Q: The target is a bacterial site-specific, adenine-specific DNA methyltransferase, or a domain of it: MEGFLNKWDIKTLGQVFTPNNIVDFMLTLKHNHGSVLEPSAGDGSFLKRLKKAVGIEIDPKICPKNALCMDFFDYPLENQFDTIIGNPPYVKHKDIAPSTKEKLHYSLFDERSNLYLFFIEKAIKHLKPKGELIFITQGIF

The starting design is a 71-residue minibinder: RRRRRRRRRRRRLQAWIIDLPPDDGDFAIIVAHNDPDAEPPASPLPPGVEVKEAEIEEDEDGNFTFIPPPN

This is the structural model for those sequences.
Amino acid sequence: MEGFLNKWDIKTLGQVFTPNNIVDFMLTLKHNHGSVLEPSAGDGSFLKRLKKAVGIEIDPKICPKNALCMDFFDYPLENQFDTIIGNPPYVKHKDIAPSTKEKLHYSLFDERSNLYLFFIEKAIKHLKPKGELIFITQGIF
Amino acid sequence: RRRRRRRRRRRRLQAWIIDLPPDDGDFAIIVAHNDPDAEPPASPLPPGVEVKEAEIEEDEDGNFTFIPPPN
């Protein structure tokens, strides 16, 4: 096993891309075999490896052809999943687009919270019973 | 048809924080299960990866709090 985690391309983790070795490791953590959501798909790092997955990406310039080009915070809660996996954006609250800010539910994750935390909050509401969430994050909770 | 008003159970998710080896950042993978009886990740872990147990609690207003493991 050549230094698979010893030399990650860390400089891209805070962007829309997830390095392939990180994607592969995160997929080994998946136990469910049912429906999958990637709520900030980027270029489709997880979608490329999954047969039946829904991807969501807000930026039409990078949204994969097989993903929904929309704001995840507009995605109806009726859509429920066995696995939610991804690398949600690391955007400080002050830098969140105004249209997205109008959709956030302020709670413990307030006006200073990173957008990533709001992704976790909403994603949990999309989990089926026995569903699983697998996200990569930066920082200390 | 009128919406029924009812008290719901607060969600409590078993979670694990998988700390990636230090390099140029403090990255971790969060695994959370909507299942109070979930077991920890069983996948083979690469060298230098540590797994910490945590919980995610939902309060009555829908707020989520991460409960770190005891030291």

How does it sit on the target?

A: Every structure and outcome here is a model's prediction, with no binding measured in an experiment. The binder's second strand pairs with a target strand, with binder Ala28, Ile30 and Ala32 making backbone hydrogen bonds to target Thr137, Phe135 and Leu133. On one side, binder Ile29, Leu45 and Pro46 gather around target Phe25. On the other, binder Leu13, Ile56 and Phe64 cover the helix residue Ile124, and binder Phe66 lies against target Ile120 and Phe141. This design is the first template, the reference for comparing variants.

Q: What does I29M/A42Y/F64A do?

A: Predicted affinity is about the same, so the template stays. Binder Met29 meets target Phe25, Met26 and Ile136 just as isoleucine does, and Tyr42, in a loop, finds no lasting partner. Ala64 gives up target Glu121 and only grazes Ile124, though new contacts with target Leu108 and Leu117 may compensate.

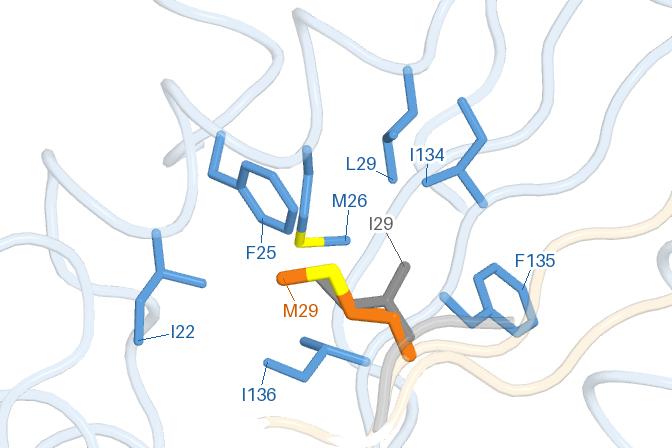
I29M near target Phe25, Met26 and Ile136, with the old side chain gray, the new one orange and target residues blue. Dashes in these pictures mark polar contacts in a single prediction; the text counts only contacts that most of the models share.

Q: And F66M?

A: Predicted affinity rises, and this variant becomes the template. In the binder's fourth strand, Met66 keeps target Phe141 but lets go of Ile120, while binder Ile30 shifts its packing from target Thr137 to Phe135. A flexible hydrophobic chain may fit here more easily than a rigid ring, although the contacts alone do not explain the gain.

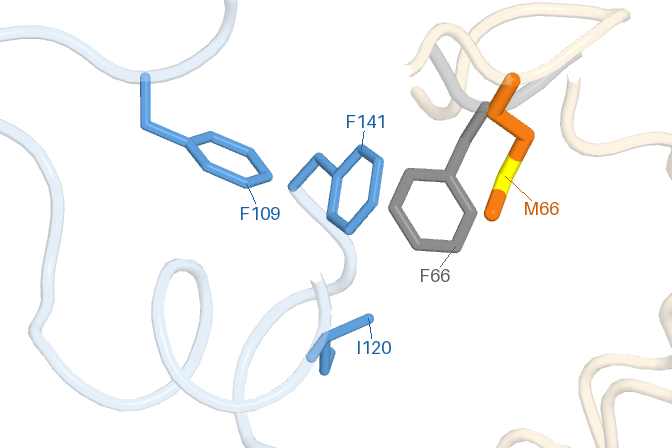
F66M with target Phe109, Ile120 and Phe141.

Q: How does I29L/P40V/P46D fare?

A: It is expected to reduce affinity and is dropped. Binder Leu29 keeps the same partners, and position 40 stays clear of the target. Asp46 loses the proline's contact with target Phe4 and Phe25. A charge is a poor match for aromatic rings, making it a plausible but unproven cause.

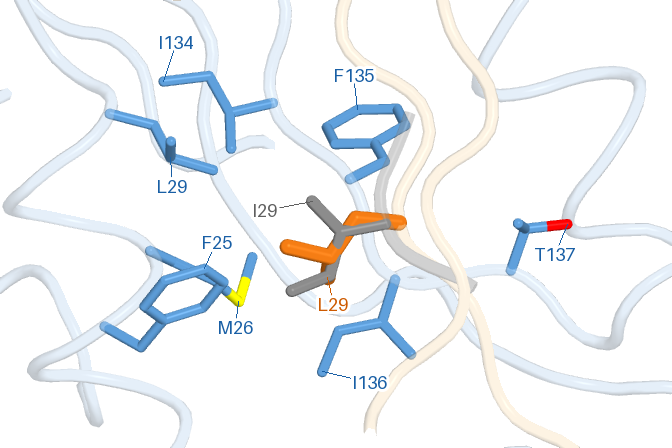
I29L among target Phe25, Met26, Leu29 and Ile136.

Q: What about A28T?

A: Predicted affinity is essentially unchanged, and the template holds. Binder Thr28 still pairs with the backbone of target Thr137, trading another hydrogen bond to that residue for contact with Phe141. The exchange appears to be even.

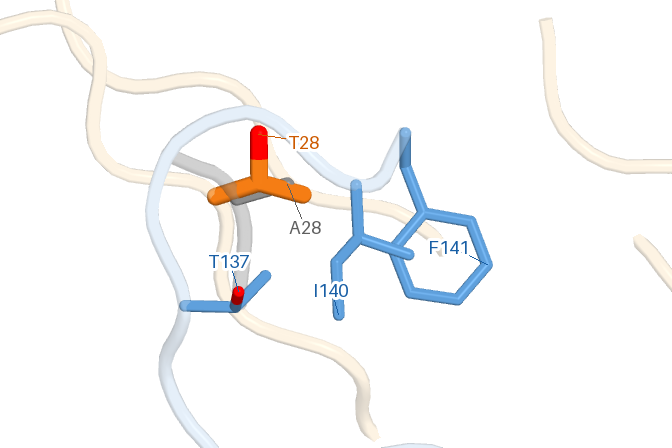
A28T beside target Thr137, Ile140 and Phe141.

Q: What happens with P41S?

A: Predicted affinity falls, so proline stays. Binder Pro41 only brushes target Leu29 and His31, and serine makes no stable contact. Farther away, binder Arg11 loses its hydrogen bond to the backbone of target Ile124. So little direct contact is lost at position 41 that proline's value may lie in stiffening the loop.

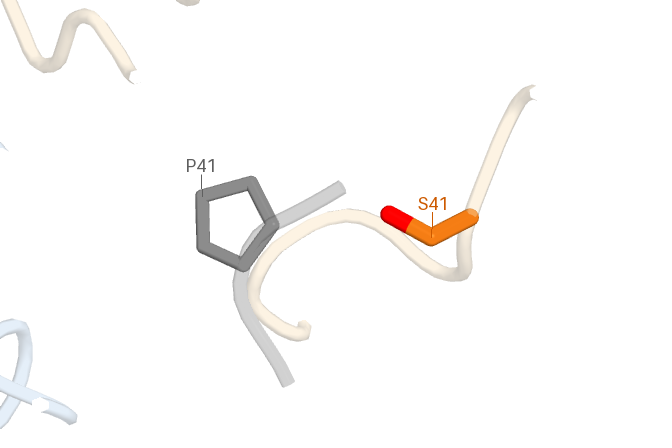
P41S, with the old binder overlaid on the new pose and no target residue close enough to show.

Q: And V31L/V49Y/M66I?

A: This variant has lower predicted affinity and is set aside. Binder Leu31 adds target Ile134 to its contact with Leu29, and Tyr49 newly reaches target Phe25. Ile66, however, loses target Phe141 and only skims Leu117 and Ile120. That loss may outweigh the additions, but the three effects cannot be separated.

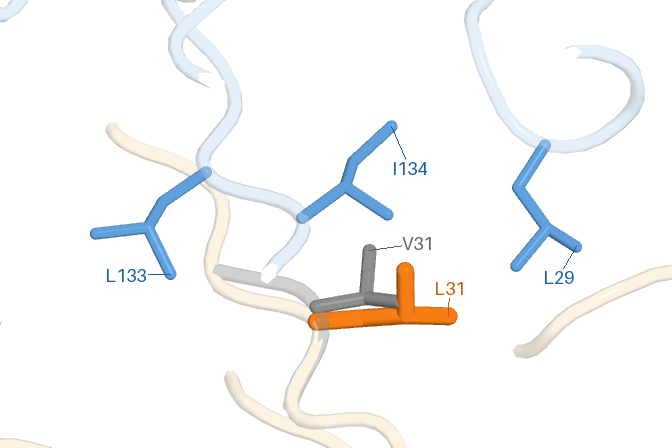
V31L with target Leu29, Leu133 and Ile134.

Q: What does A32W do?

A: Predicted affinity falls sharply, and alanine is retained. Binder Trp32 keeps the backbone bond to target Leu133 and presses against Ile124, Leu127 and Leu133. Meanwhile, binder Arg11 loses its hydrogen bond to target Ile124, and binder Leu13 loses its packing there. The bulky ring seems to crowd the space between the target's strand and helix, displacing better contacts.

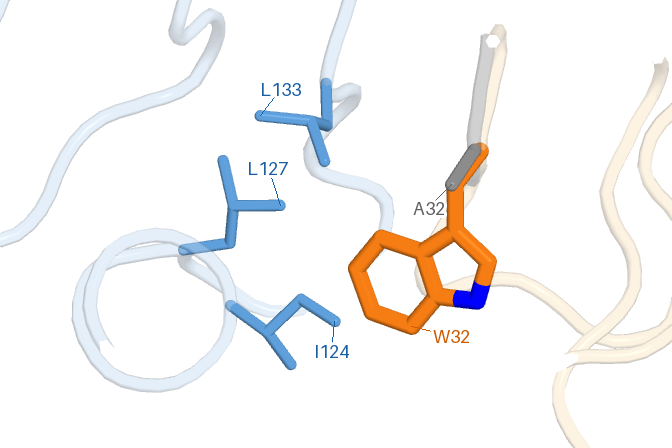
A32W against target Ile124, Leu127 and Leu133.

Q: How about S43A?

A: Predicted affinity holds level, leaving the template as it is. Binder Ala43 cannot make the serine's hydrogen bond to target Thr28 but still rests against that residue. The hydroxyl appears dispensable, perhaps because water is an equally good partner.

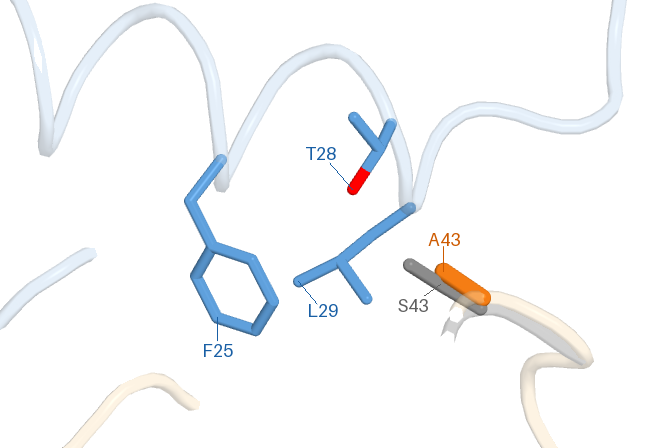
S43A near target Phe25, Thr28 and Leu29.

Q: What comes of D24M/A28G/V49T?

A: It is expected to enhance affinity, and all three mutations enter the template. Binder Met24 reaches target Ile22, where aspartate has no steady contact. Gly28 preserves the hydrogen bonds to target Thr137, and Thr49 stays off the interface. Nearby, binder Phe27 moves onto target Pro19 and Ile22, and binder Leu20 meets Phe25. The loop may settle better on this hydrophobic patch, though no one mutation can be credited.

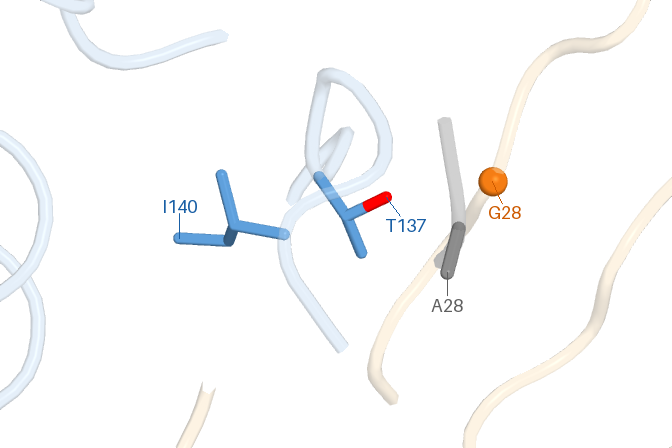
A28G beside target Thr137 and Ile140.

Q: And F64V?

A: There is little change in predicted affinity, so Phe64 remains. Binder Val64 still covers target Glu121 and Ile124 but falls short of Lys125, which gains a hydrogen bond from the backbone of binder Gly62. An aromatic ring seems unnecessary here.

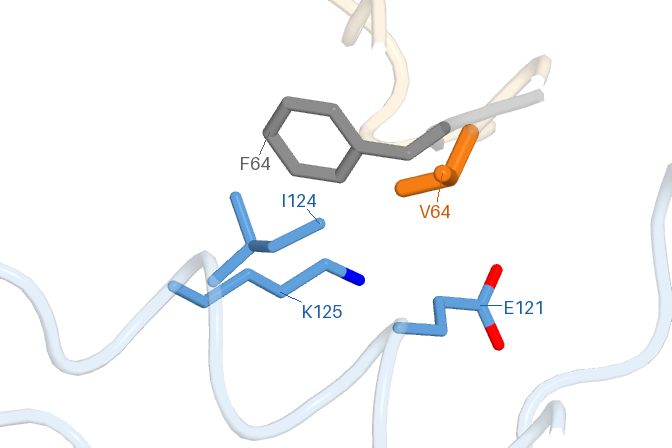
F64V with target Glu121, Ile124 and Lys125.

Q: How does R11L/A42I/S43R turn out?

A: Predicted affinity is much lower, and the variant is discarded. Binder Leu11 loses the arginine's light contact with target Ile124, Lys125 and Leu127, and Ile42 engages nothing consistently. Arg43 loses the hydrogen bond to target Thr28 and hardly reaches it. Since alanine is tolerated at 43, bulk or charge is a likelier problem than the missing bond, but the other mutations may share the blame.

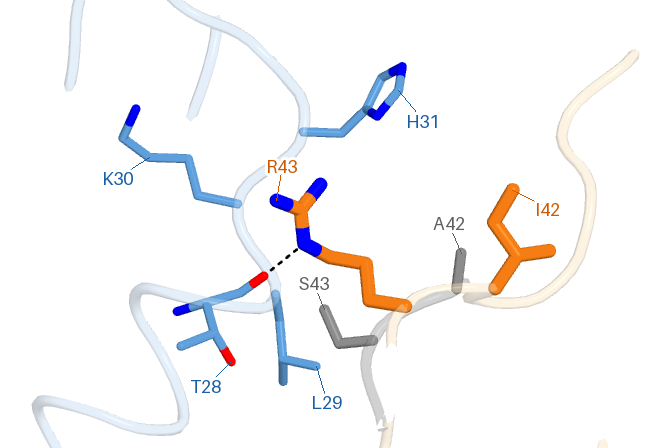
S43R and A42I near target Thr28, Leu29, Lys30 and His31.

Q: What about F27A?

A: Predicted affinity stays about where it is, as does the template. Binder Phe27 lies against target Pro19, Ile22 and Ile136, while alanine merely grazes Ile22. The ring apparently contributes less than its contacts suggest.

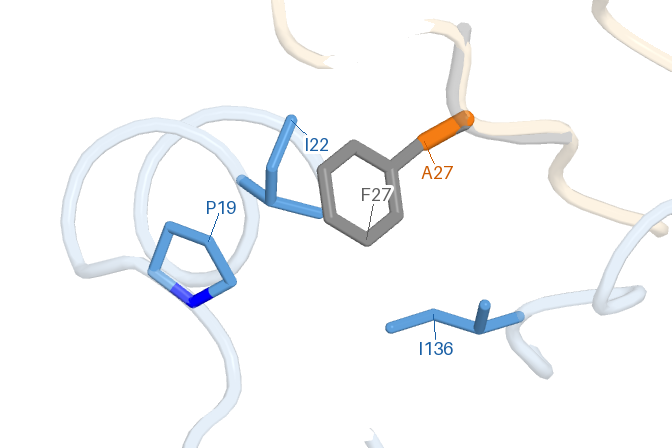
F27A with target Pro19, Ile22 and Ile136.

Q: And G62Y/N63L/M66W?

A: This is expected to reduce affinity greatly and is not kept. All three lie in the binder's fourth strand. Leu63 gains target Phe109 and Leu117, but neither Tyr62 nor Trp66 holds a contact, and target Phe141 loses both binder residue 66 and Pro70. The added bulk may unseat this strand.

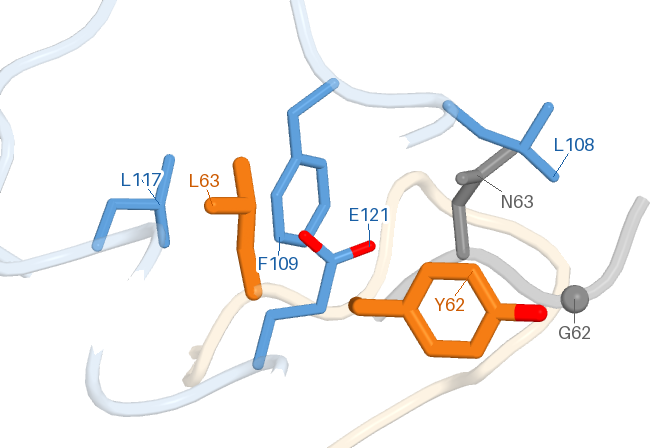
N63L and G62Y near target Leu108, Phe109, Leu117 and Glu121, with the old binder overlaid on the new pose.

Q: What does F64R/M66G/P70L do?

A: Predicted affinity falls, and the template stands. Binder Arg64 leaves target Glu121, Ile124 and Lys125 and only brushes Leu108. Gly66 and Leu70 both lose target Phe141, and Leu70 also loses Leu117. Together they strip hydrophobic cover from this face, which probably accounts for the decline.

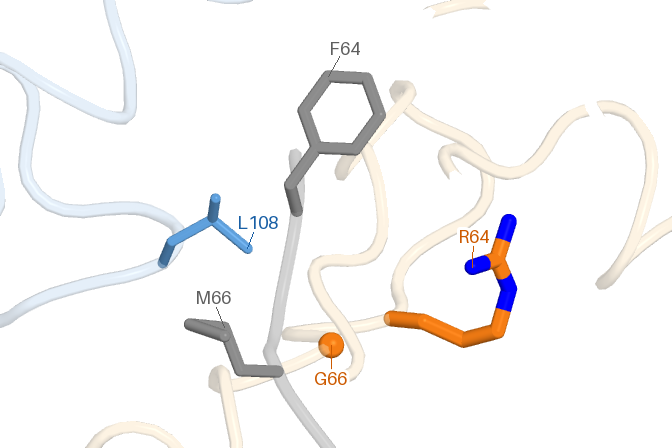
F64R and M66G with target Leu108, the old binder overlaid on the new pose.

Q: How about P44M?

A: Predicted affinity is much the same, and the mutation is not adopted. Either side chain in this binder loop only skims target Phe25, so the position seems peripheral. Unlike Pro41, this proline appears replaceable.

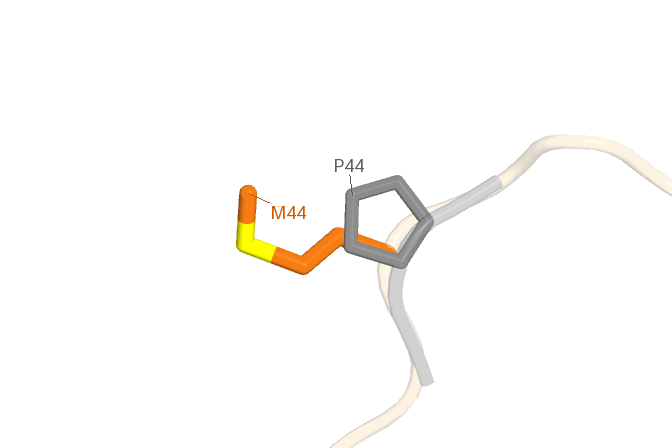
P44M, with no target residue close enough to show.

Q: What happens with R11I/F27V/A32L?

A: Predicted affinity is lower, so none is carried forward. Binder Ile11 detaches from the target, and Val27 keeps target Ile22 and Ile136 but loses Pro19. Leu32 pushes against target Ile124 and Leu133. Since position 27 tolerates alanine, suspicion falls on the loss of Arg11 or on crowding at 32, as with tryptophan.

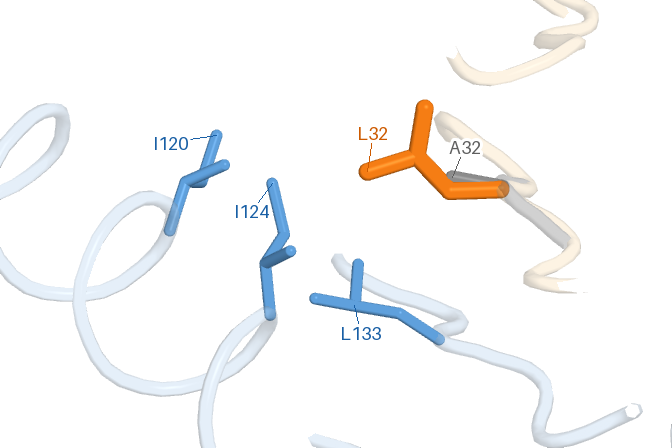
A32L among target Ile120, Ile124 and Leu133.

Q: And M24Q?

A: No real change in affinity is predicted, and Met24 stays. Binder Gln24 loses the contact with target Ile22, while small gains appear at target Lys125 and Ser107. That methionine contact alone therefore seems unlikely to explain the benefit of D24M/A28G/V49T.

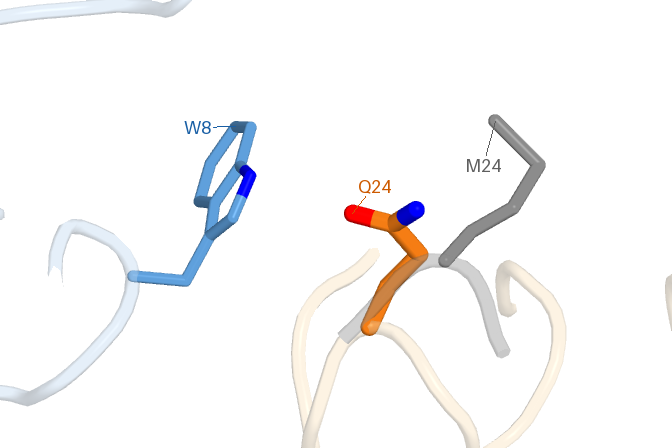
M24Q with target Trp8, the old binder overlaid on the new pose.

Q: What does G28T/H33I/S43A do?

A: Predicted affinity rises, making this the new template. Binder Thr28 keeps the backbone pairing with target Thr137 and swaps the other hydrogen bond for packing against it. Ile33 settles on target Lys130, whereas histidine only grazes His31, Gly131 and Glu132. Ala43 rests on target Thr28 without a hydrogen bond, and binder Asn34 gains one to the backbone of target Leu127. Thr28 and Ala43 each make little difference alone in an earlier template, which points toward the strand-favoring Ile33, though it is never tested by itself.

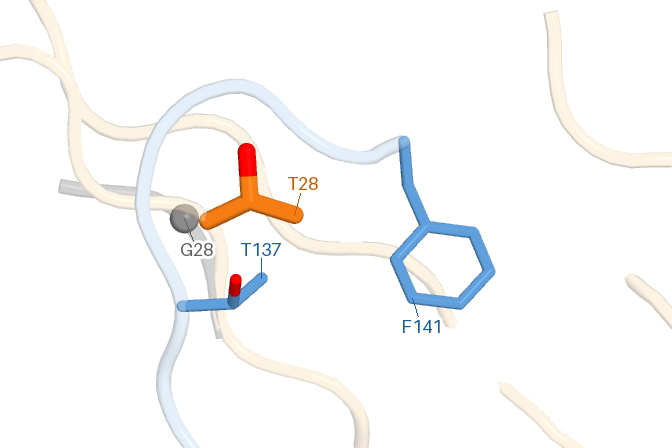
G28T beside target Thr137 and Phe141.

Q: Which design is best overall?

A: That last template, which carries D24M/A28T/H33I/S43A/V49T/F66M relative to the start. Its predicted affinity is far higher than the starting design's, and its interface is modelled with confidence.

Its sequence is: RRRRRRRRRRRRLQAWIIDLPPDMGDFTIIVAINDPDAEPPAAPLPPGTEVKEAEIEEDEDGNFTMIPPPN

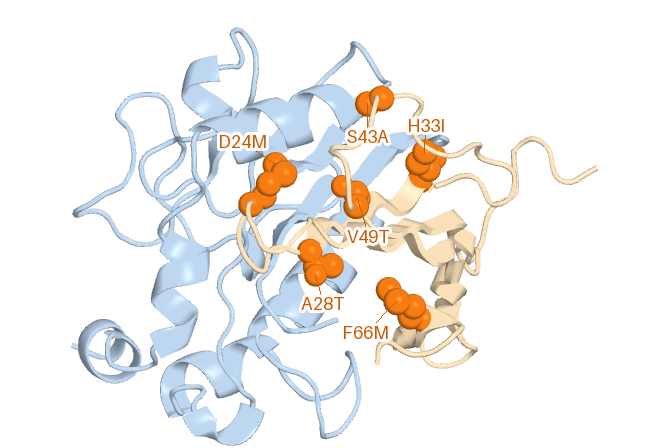
The final complex, with the target pale blue, the binder pale orange and side chains that differ from the start as orange spheres.

Q: What does this target want from a binder?

A: The predictions favor a strand that pairs with the target backbone from Lys130 to Thr137, here through binder positions 28, 30, 32 and 34, with hydrophobic cover on both sides. Binder Ile29, Leu20, Leu45 and Pro46 surround target Phe25. Leu13, Ile56 and a hydrophobic residue at 64 cover target Ile124, with Arg11 alongside. Ile30, Met66 and Pro70 meet target Phe141, and methionine is the best residue tried at 66.

They also favor alanine at binder position 32, proline at 41, small side chains at 28 and 43 and, tentatively, isoleucine at 33. Positions 27 and 44 look tolerant, and 24 accepts methionine or glutamine. The clearest things to avoid are bulk at 32 and serine in place of Pro41. On evidence from combined mutations only, the predictions also disfavor charges at 43, 46 or 64, hydrophobic replacements for Arg11, and changes that uncover target Phe141.